A phenylalanine near the N-terminus of a bacterial putative pre-16S rRNA nuclease lies against the framework of the starting nanobody. The rest of the site on this target spreads over neighboring strands, loops and helices. All structures here are models, and the effects on binding drawn from them are estimates that no experiment has tested.

Target sequence: MTLFYGRILGIDYGSKRIGVAVSDPLKIISQGVGTLENDDRTFDRLKKIITEREIDLIVVGMPYTDDGGKGKKALEVDAFIESLIRTTDVGIVTWDESFSSVNAQRSFIDGGMKKKQRRQKQRVDEMAARLMLQDYLDHRPGG

Starting nanobody: DVQLVESGGGLVQPGGSLRLSCAASESNFRYNAMAWYRQGPGEQRELVAVIRGTGKTNYADSVKGRFTISRDNAKNMVYLLMSNLRPEDTAVYYCNRYLGGPWGQGTQVTVSS

Co-folded model of the target and the binder:
């Protein structure tokens, strides 16, 4: 199997929408792909992305609470990961979002979004996935 | 901030066996695809074996049939059973998430006659 030639998929889970980003094949740059509705077709759509983009690792953001525990959203992410594991043989890792620049950027973007419609919220979710994945790529020692 | 501790390395003769252990302190260990890597003198770190949360495994061609990766999710442990060792298996062995970092100190395996 070609373990080093694929891309990395970044997933920012949400109860209504899921942000998606993909790395380049050299795993240096994160690029936003879009958002998916979180419904009963979600895993079929993810399987398609995984195949078409030749994904060899999936990074799922884990939104710990300020005290390091798992709140309601983190528990939803746990359930999502359980389902994702059943959907694909691609390896999955979690990435802590609680102390990253992703949280700071999301808060800034959300503040600006109050004045805009649904399309801007999808753009915010996609950007959050892109920033989370970029943070992972930047903090991963050369490899 | 190393959350992974490798152990079990040592000096062994060609044809010998060793079992490496990796203690992980991650709360999400059971989801995470885990891997063993190795780095020989003057060489780049290379992937040796991968085990997914489901237990499914993959191996580098150079170790296939000789090495076995396994995990114990109850104990947050990953293992690498190395059999029929060769001098070219001499390296520092590292445990980590698949395609992950940061790296621990590793455990030295030396295969020498």
């Amino acid at each position: 199997m070609t373990l080093f030639y694929g891309r990395i998929l970044g997933i920012d889970y949400g109860s209504k929408r899921i942000g998606v980003a993909v790395s380049d094949p050299l795993k240096i740059i994160s690029q936003g792909v879009g958002t998916l509705e979180n419904d009963d077709r979600t895993f079929d759509r993810l399987k398609k992305i995984i195949t078409e983009r030749e994904i060899d690792l999936i990074v799922v953001g884990m939104p710990y609470t300020d005290d390091g525990g798992k709140g309601k959203k983190a528990l939803e992410v746990d359930a999502f990961i359980e389902s994702l594991i059943r959907t694909t043989d691609v390896g999955i890792v979690t990435w802590d979002e609680s102390f990253s620049s992703v949280n700071a950027q999301r808060s800034f973007i959300d503040g600006g979004m109050k004045k805009k419609q649904r399309r801007q919220k999808q753009r915010v979710d996609e950007m959050a996935a892109r920033l989370m994945l970029q943070d992972y790529l930047d903090h991963r020692p050369g490899g | 901030d190393v959350q992974l501790v490798e152990s079990g390395g040592g000096l062994v003769q060609p044809g010998g066996s060793l079992r490496l252990s990796c203690a992980a302190s991650e709360s999400n260990f059971r989801y995470n695809a885990m891997a063993w890597y190795r780095q020989g003198p003057g060489e780049q770190r290379e992937l040796v074996a991968v085990i997914r949360g489901t237990g499914k495994t993959n191996y580098a061609d150079s170790v296939k049939g000789r090495f076995t990766i396994s995990r114990d999710n109850a104990k947050n442990m990953v293992y690498l059973l190395m059999s029929n060792l060769r001098p070219e298996d001499t390296a520092v062995y590292y445990c980590n998430r698949y395609l992950g970092g940061p790296w621990g100190q590793g455990t030295q395996v030396t295969v020498s006659s």

Numbering runs sequentially along each chain, without an antibody numbering scheme. Residues belong to the nanobody unless marked as the target's. Each design is compared with the parent sequence, the best one up to that point.

## Design 1: N28I

N28I makes predicted affinity much lower. In CDR1, N28 hydrogen bonds to target Y64, K70 and T94 and rests against that threonine. With isoleucine, the model cannot place the nanobody reliably. A hydrocarbon side chain makes no hydrogen bonds, so it probably leaves this polar patch unsatisfied.

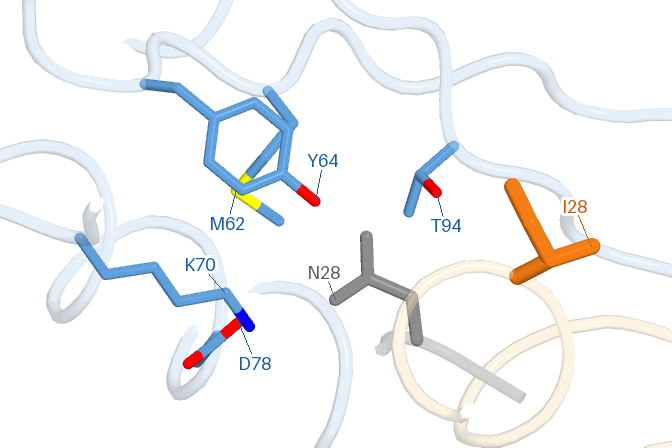
N28I, overlaid on the parent pose near target Y64, K70 and T94, with the old side chain gray, the new one orange and target residues blue. The close-ups each come from a single predicted structure, whose polar contacts are dashed; only those that persist from model to model count as bonds in the text.

## Design 2: N28D, N32Y, L99E

Together, N28D, N32Y and L99E are expected to hurt badly. In the parent sequence, N32 of CDR1 lies on target V93 and hydrogen bonds to the backbone of target T94. L99 of CDR3 meets target F4 and L57, and its backbone hydrogen bonds to target Y136. No dependable pose emerges. Bulk at 32 or charge at 99 could be responsible, but neither can be separated from the change at 28.

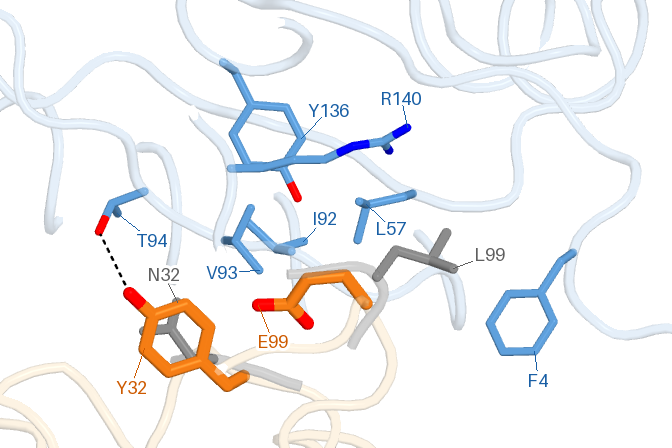
L99E and N32Y, with target F4, L57, V93, T94 and Y136.

## Design 3: N32Y, L99S

Predicted affinity falls steeply with N32Y and L99S. Serine gives up the leucine's hydrophobic contact with target F4 and L57, while tyrosine puts a large ring where a compact amide meets the target strand. The binding mode becomes uncertain, and either change could be the cause.

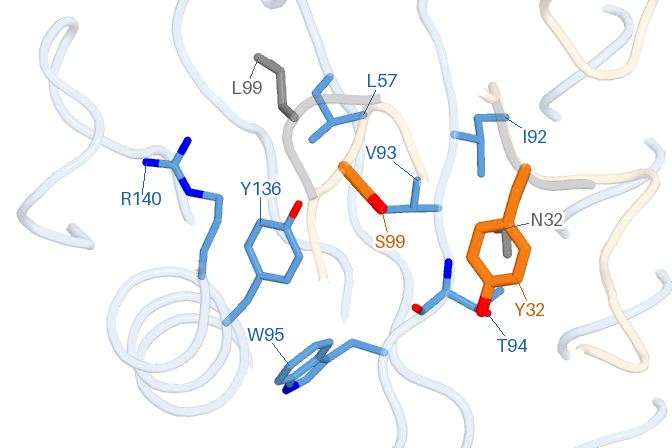
L99S and N32Y on the parent pose, near target L57, V93, T94 and Y136.

## Design 4: N32Y, Y98D, L99I

Combining N32Y, Y98D and L99I gives far lower predicted affinity. Y98 in CDR3 normally lies against target L3 and hydrogen bonds to its backbone, which a short aspartate may struggle to reach. Keeping 99 hydrophobic does not preserve a reliable pose. Suspicion grows around the recurring N32Y, though it is not isolated.

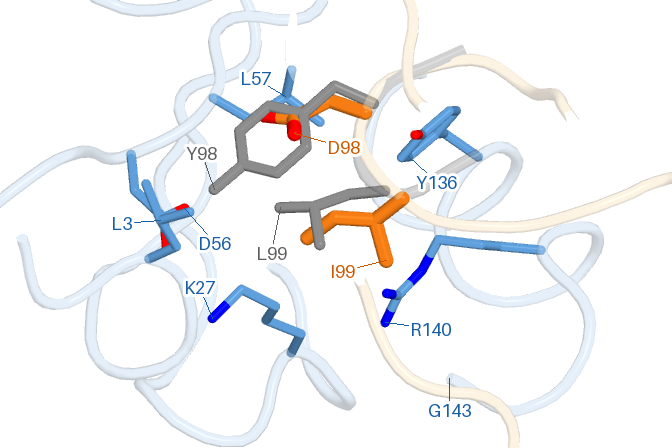
L99I and Y98D on the parent pose, near target L3, D56, L57 and Y136.

## Design 5: R52K, T54M, Y98D

R52K, T54M and Y98D are expected to hurt considerably. In CDR2, R52 hydrogen bonds to the backbone of target D89, and T54 only grazes target I85. Lysine keeps the charge but lacks arginine's broad hydrogen-bonding head, methionine adds length, and aspartate again removes the ring at 98. The model settles on no arrangement, leaving their individual effects unresolved.

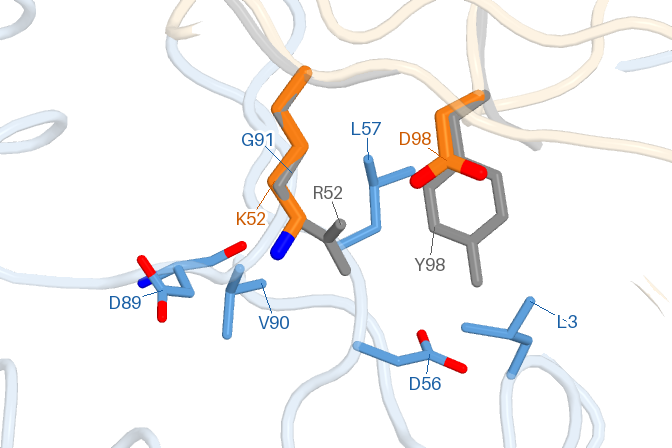
Y98D and R52K on the parent pose, near target L3, D56, D89 and G91.

## Design 6: N32D, L99A

With N32D and L99A, predicted affinity is much lower. Aspartate resembles asparagine in shape but cannot donate a side-chain hydrogen bond, which may matter beside the backbone of target T94. Alanine offers less surface to target F4 and L57. Without a trustworthy pose, both explanations remain tentative.

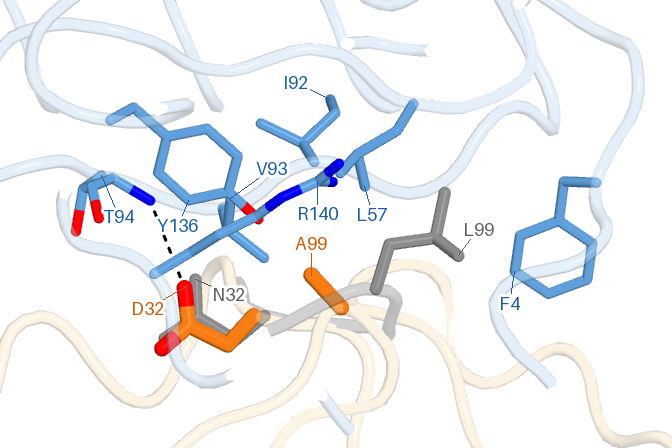
L99A and N32D, with target F4, L57, V93 and T94.

## Design 7: S27N, N32S, R52T

The set S27N, N32S and R52T is expected to hurt severely. S27 in CDR1 hydrogen bonds to target Y64 in the parent sequence, while N32 and R52 bond to the target backbone. All the replacements are polar, but their reach differs, especially at 52. The complex is not modeled with confidence, so no single change can be blamed.

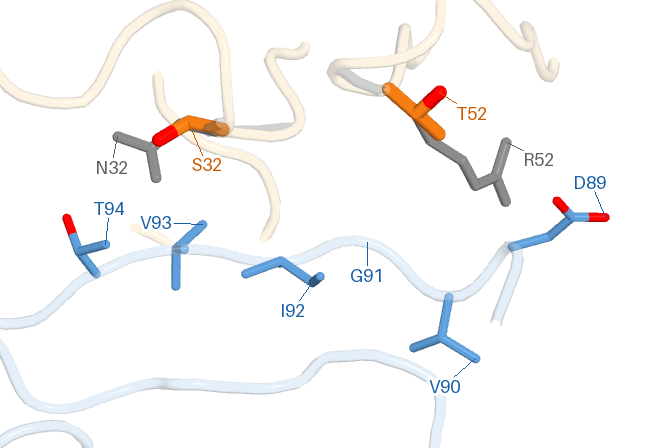
N32S and R52T on the parent pose, near target D89, G91, V93 and T94.

## Design 8: R30F, Y98R

Far lower predicted affinity follows from R30F and Y98R. Phenylalanine cannot keep the salt bridge between R30 of CDR1 and target E82, and arginine replaces the ring lying on target L3 with a flexible, charged chain. Either loss might explain why no convincing pose remains.

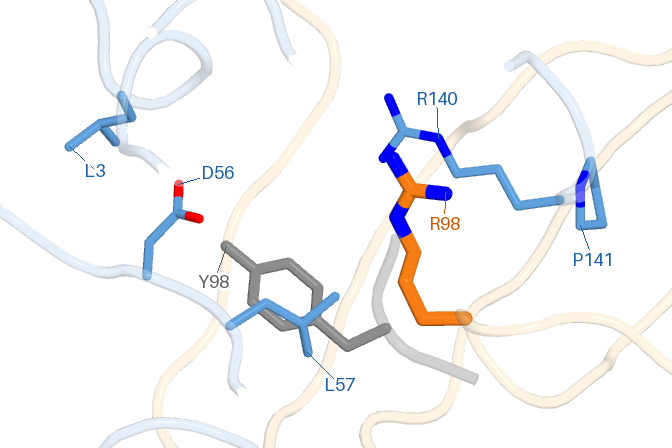
Y98R, with target L3, D56, L57 and R140.

## Design 9: T54S

Predicted affinity is higher with T54S. Removing the methyl group trades a glancing contact with target I85 for an equally light one with target D89. Elsewhere, Y98 gains contact with target F4. The smaller side chain may let the nanobody settle differently, although these contacts do not fully explain the gain. This design becomes the parent sequence.

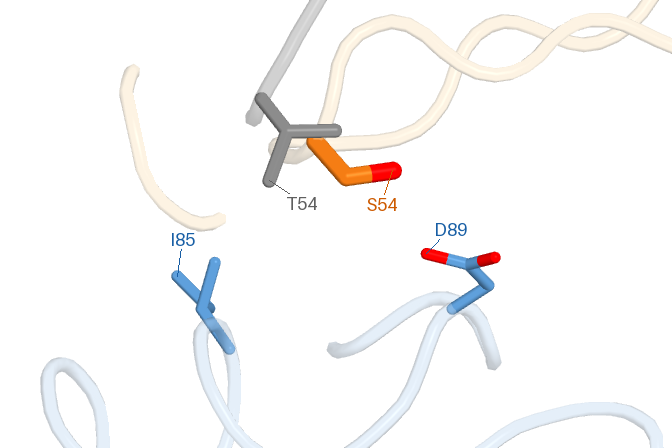
T54S, with target I85 and D89.

## Design 10: Y31E

Y31E is expected to hurt a great deal. Y31 of CDR1 lies along a target helix, against target D78, I81, E82 and I85, and hydrogen bonds to the aspartate. Glutamate yields no reliable pose. It probably both loses the ring's cover over the isoleucines and brings negative charge between acidic neighbors.

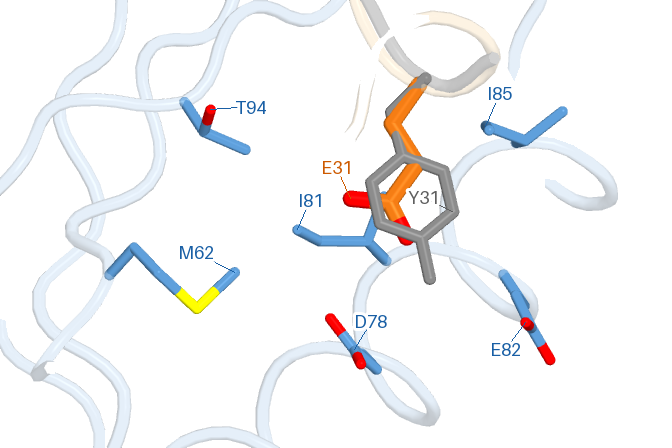
Y31E on the parent pose, near target D78, I81, E82 and I85.

## Design 11: N28D, N58D

N28D with N58D gives higher predicted affinity. D28 keeps the hydrogen bond to target Y64 and the contact with target T94, and now forms a salt bridge with target K70, despite the like charge of target D78 nearby. In CDR2, D58 loses the asparagine's contact with target F4, and R97 of CDR3 loses contact with target W95. The salt bridge is a plausible source of the gain, but the changes are not separated. Both enter the parent sequence.

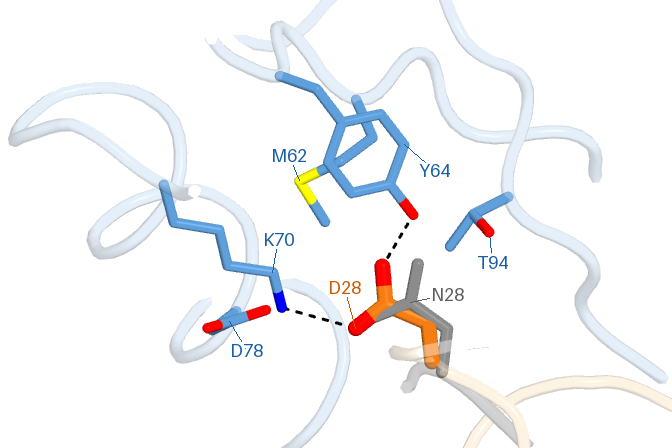
N28D, with target Y64, K70, D78 and T94.

## Design 12: N32Y, G101H

Predicted affinity drops sharply with N32Y and G101H. G101 in CDR3 only brushes target H139, R140 and P141, and histidine adds bulk there. As in every design carrying Y32, the pose is unresolved. Crowding against the strand around target V93 is a reasonable inference, though histidine may contribute.

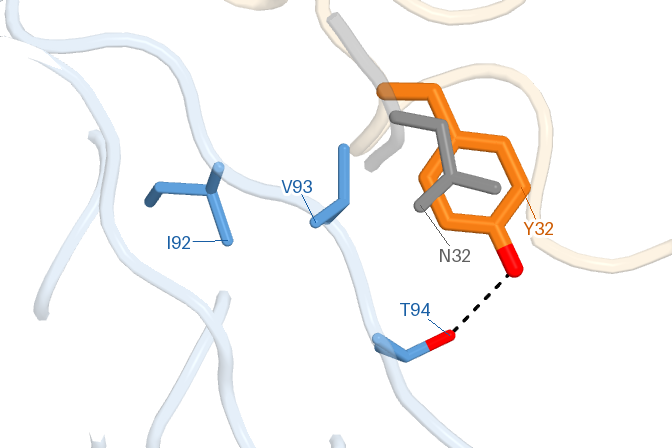
N32Y, with target I92, V93 and T94.

## Design 13: R52G

On its own, R52G makes predicted affinity far lower. The arginine hydrogen bonds to the backbone of target D89 and lies over target G91, whereas glycine makes no lasting contact. R97 also loses its hold on target V93, and a new hydrogen bond from N32 to target T94 does not compensate. The long side chain appears to anchor CDR2, which would also fit designs 5 and 7.

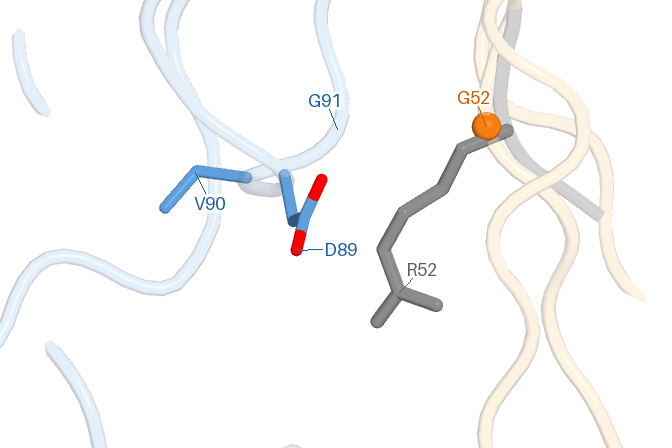
R52G, with target D89, V90 and G91.

## Design 14: D28N, N32D, D58N

D28N, N32D and D58N together are expected to hurt. The nanobody adopts a different pose, in which position 28 leaves target Y64, K70 and T94, position 32 leaves the target strand, and N58 meets target I28. This sequence is design 9 plus N32D, so the aspartate at 32 probably drives the move. Undoing the changes from design 11 may add to the loss.

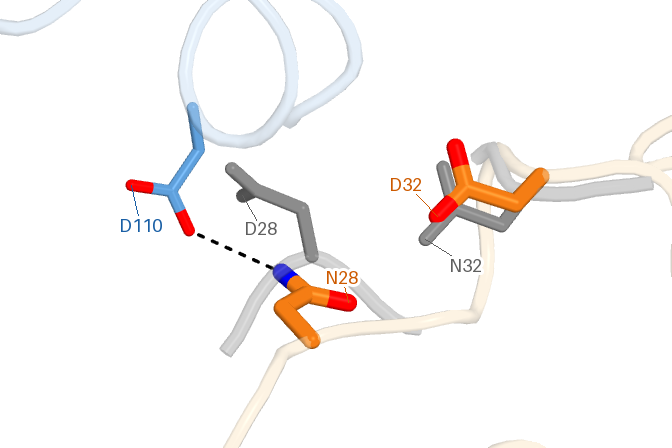
D28N and N32D, with the parent nanobody overlaid on the new pose near target D110.

## Design 15: S27A, N32T, L99G

With S27A, N32T and L99G, predicted affinity is higher. A27 gives up a faint contact with target Y64. T32 loses the hydrogen bond to target T94 and only skims target I92 and V93. G99 loses the leucine's contacts with target K27 and L57 and the backbone bond to target Y136, lightly touching target T2, L3, Y136, R140 and P141 instead.

The gains appear elsewhere. Y31 shifts its packing from target D78 toward target I85, R52 reaches target V90, and S54 hydrogen bonds to target D89. Smaller side chains may allow a better overall fit, but no single change can take the credit. All three are kept.

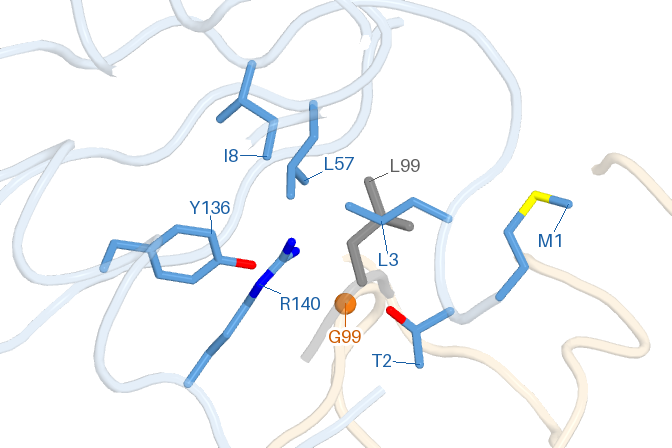
L99G, with target T2, L3, L57, Y136 and R140.

## The resulting nanobody

Design 15 is the best overall, carrying S27A, N28D, N32T, T54S, N58D and L99G. Its interface is modeled with confidence, and its predicted affinity is far higher than at the start.

Final sequence: DVQLVESGGGLVQPGGSLRLSCAASEADFRYTAMAWYRQGPGEQRELVAVIRGSGKTDYADSVKGRFTISRDNAKNMVYLLMSNLRPEDTAVYYCNRYGGGPWGQGTQVTVSS

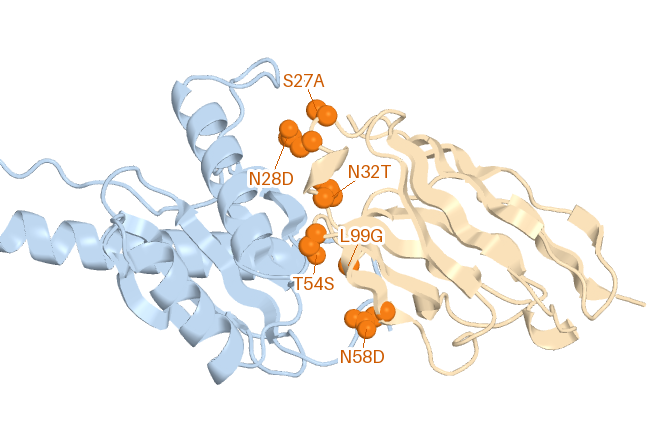
The final complex, with the target pale blue, the nanobody pale orange and the side chains that differ from the start as orange spheres.

## What this target wants from a binder

The predictions favor an aromatic ring at 31 that covers target I81 and I85 and hydrogen bonds to target D78. They also favor arginine at 52, which in the final model lies over target V90 and G91 and forms a salt bridge with target D56. Position 28 suits a short polar side chain, with aspartate pairing with target K70, and 54 suits serine beside target D89.

Other contacts look worth preserving, though none is tested alone. R30 pairs with target E82, the backbone of A33 bonds to that of target I92, and R97 meets target V93 and T94. Y98 engages target L3, F4 and D56, while Y37, L47, V50 and D58 gather around the target's N-terminal residues.

The models argue against isoleucine at 28, glutamate at 31, glycine at 52 and, less directly, tyrosine or aspartate at 32. Position 99 needs no large hydrophobic side chain, at least when glycine there accompanies A27 and T32.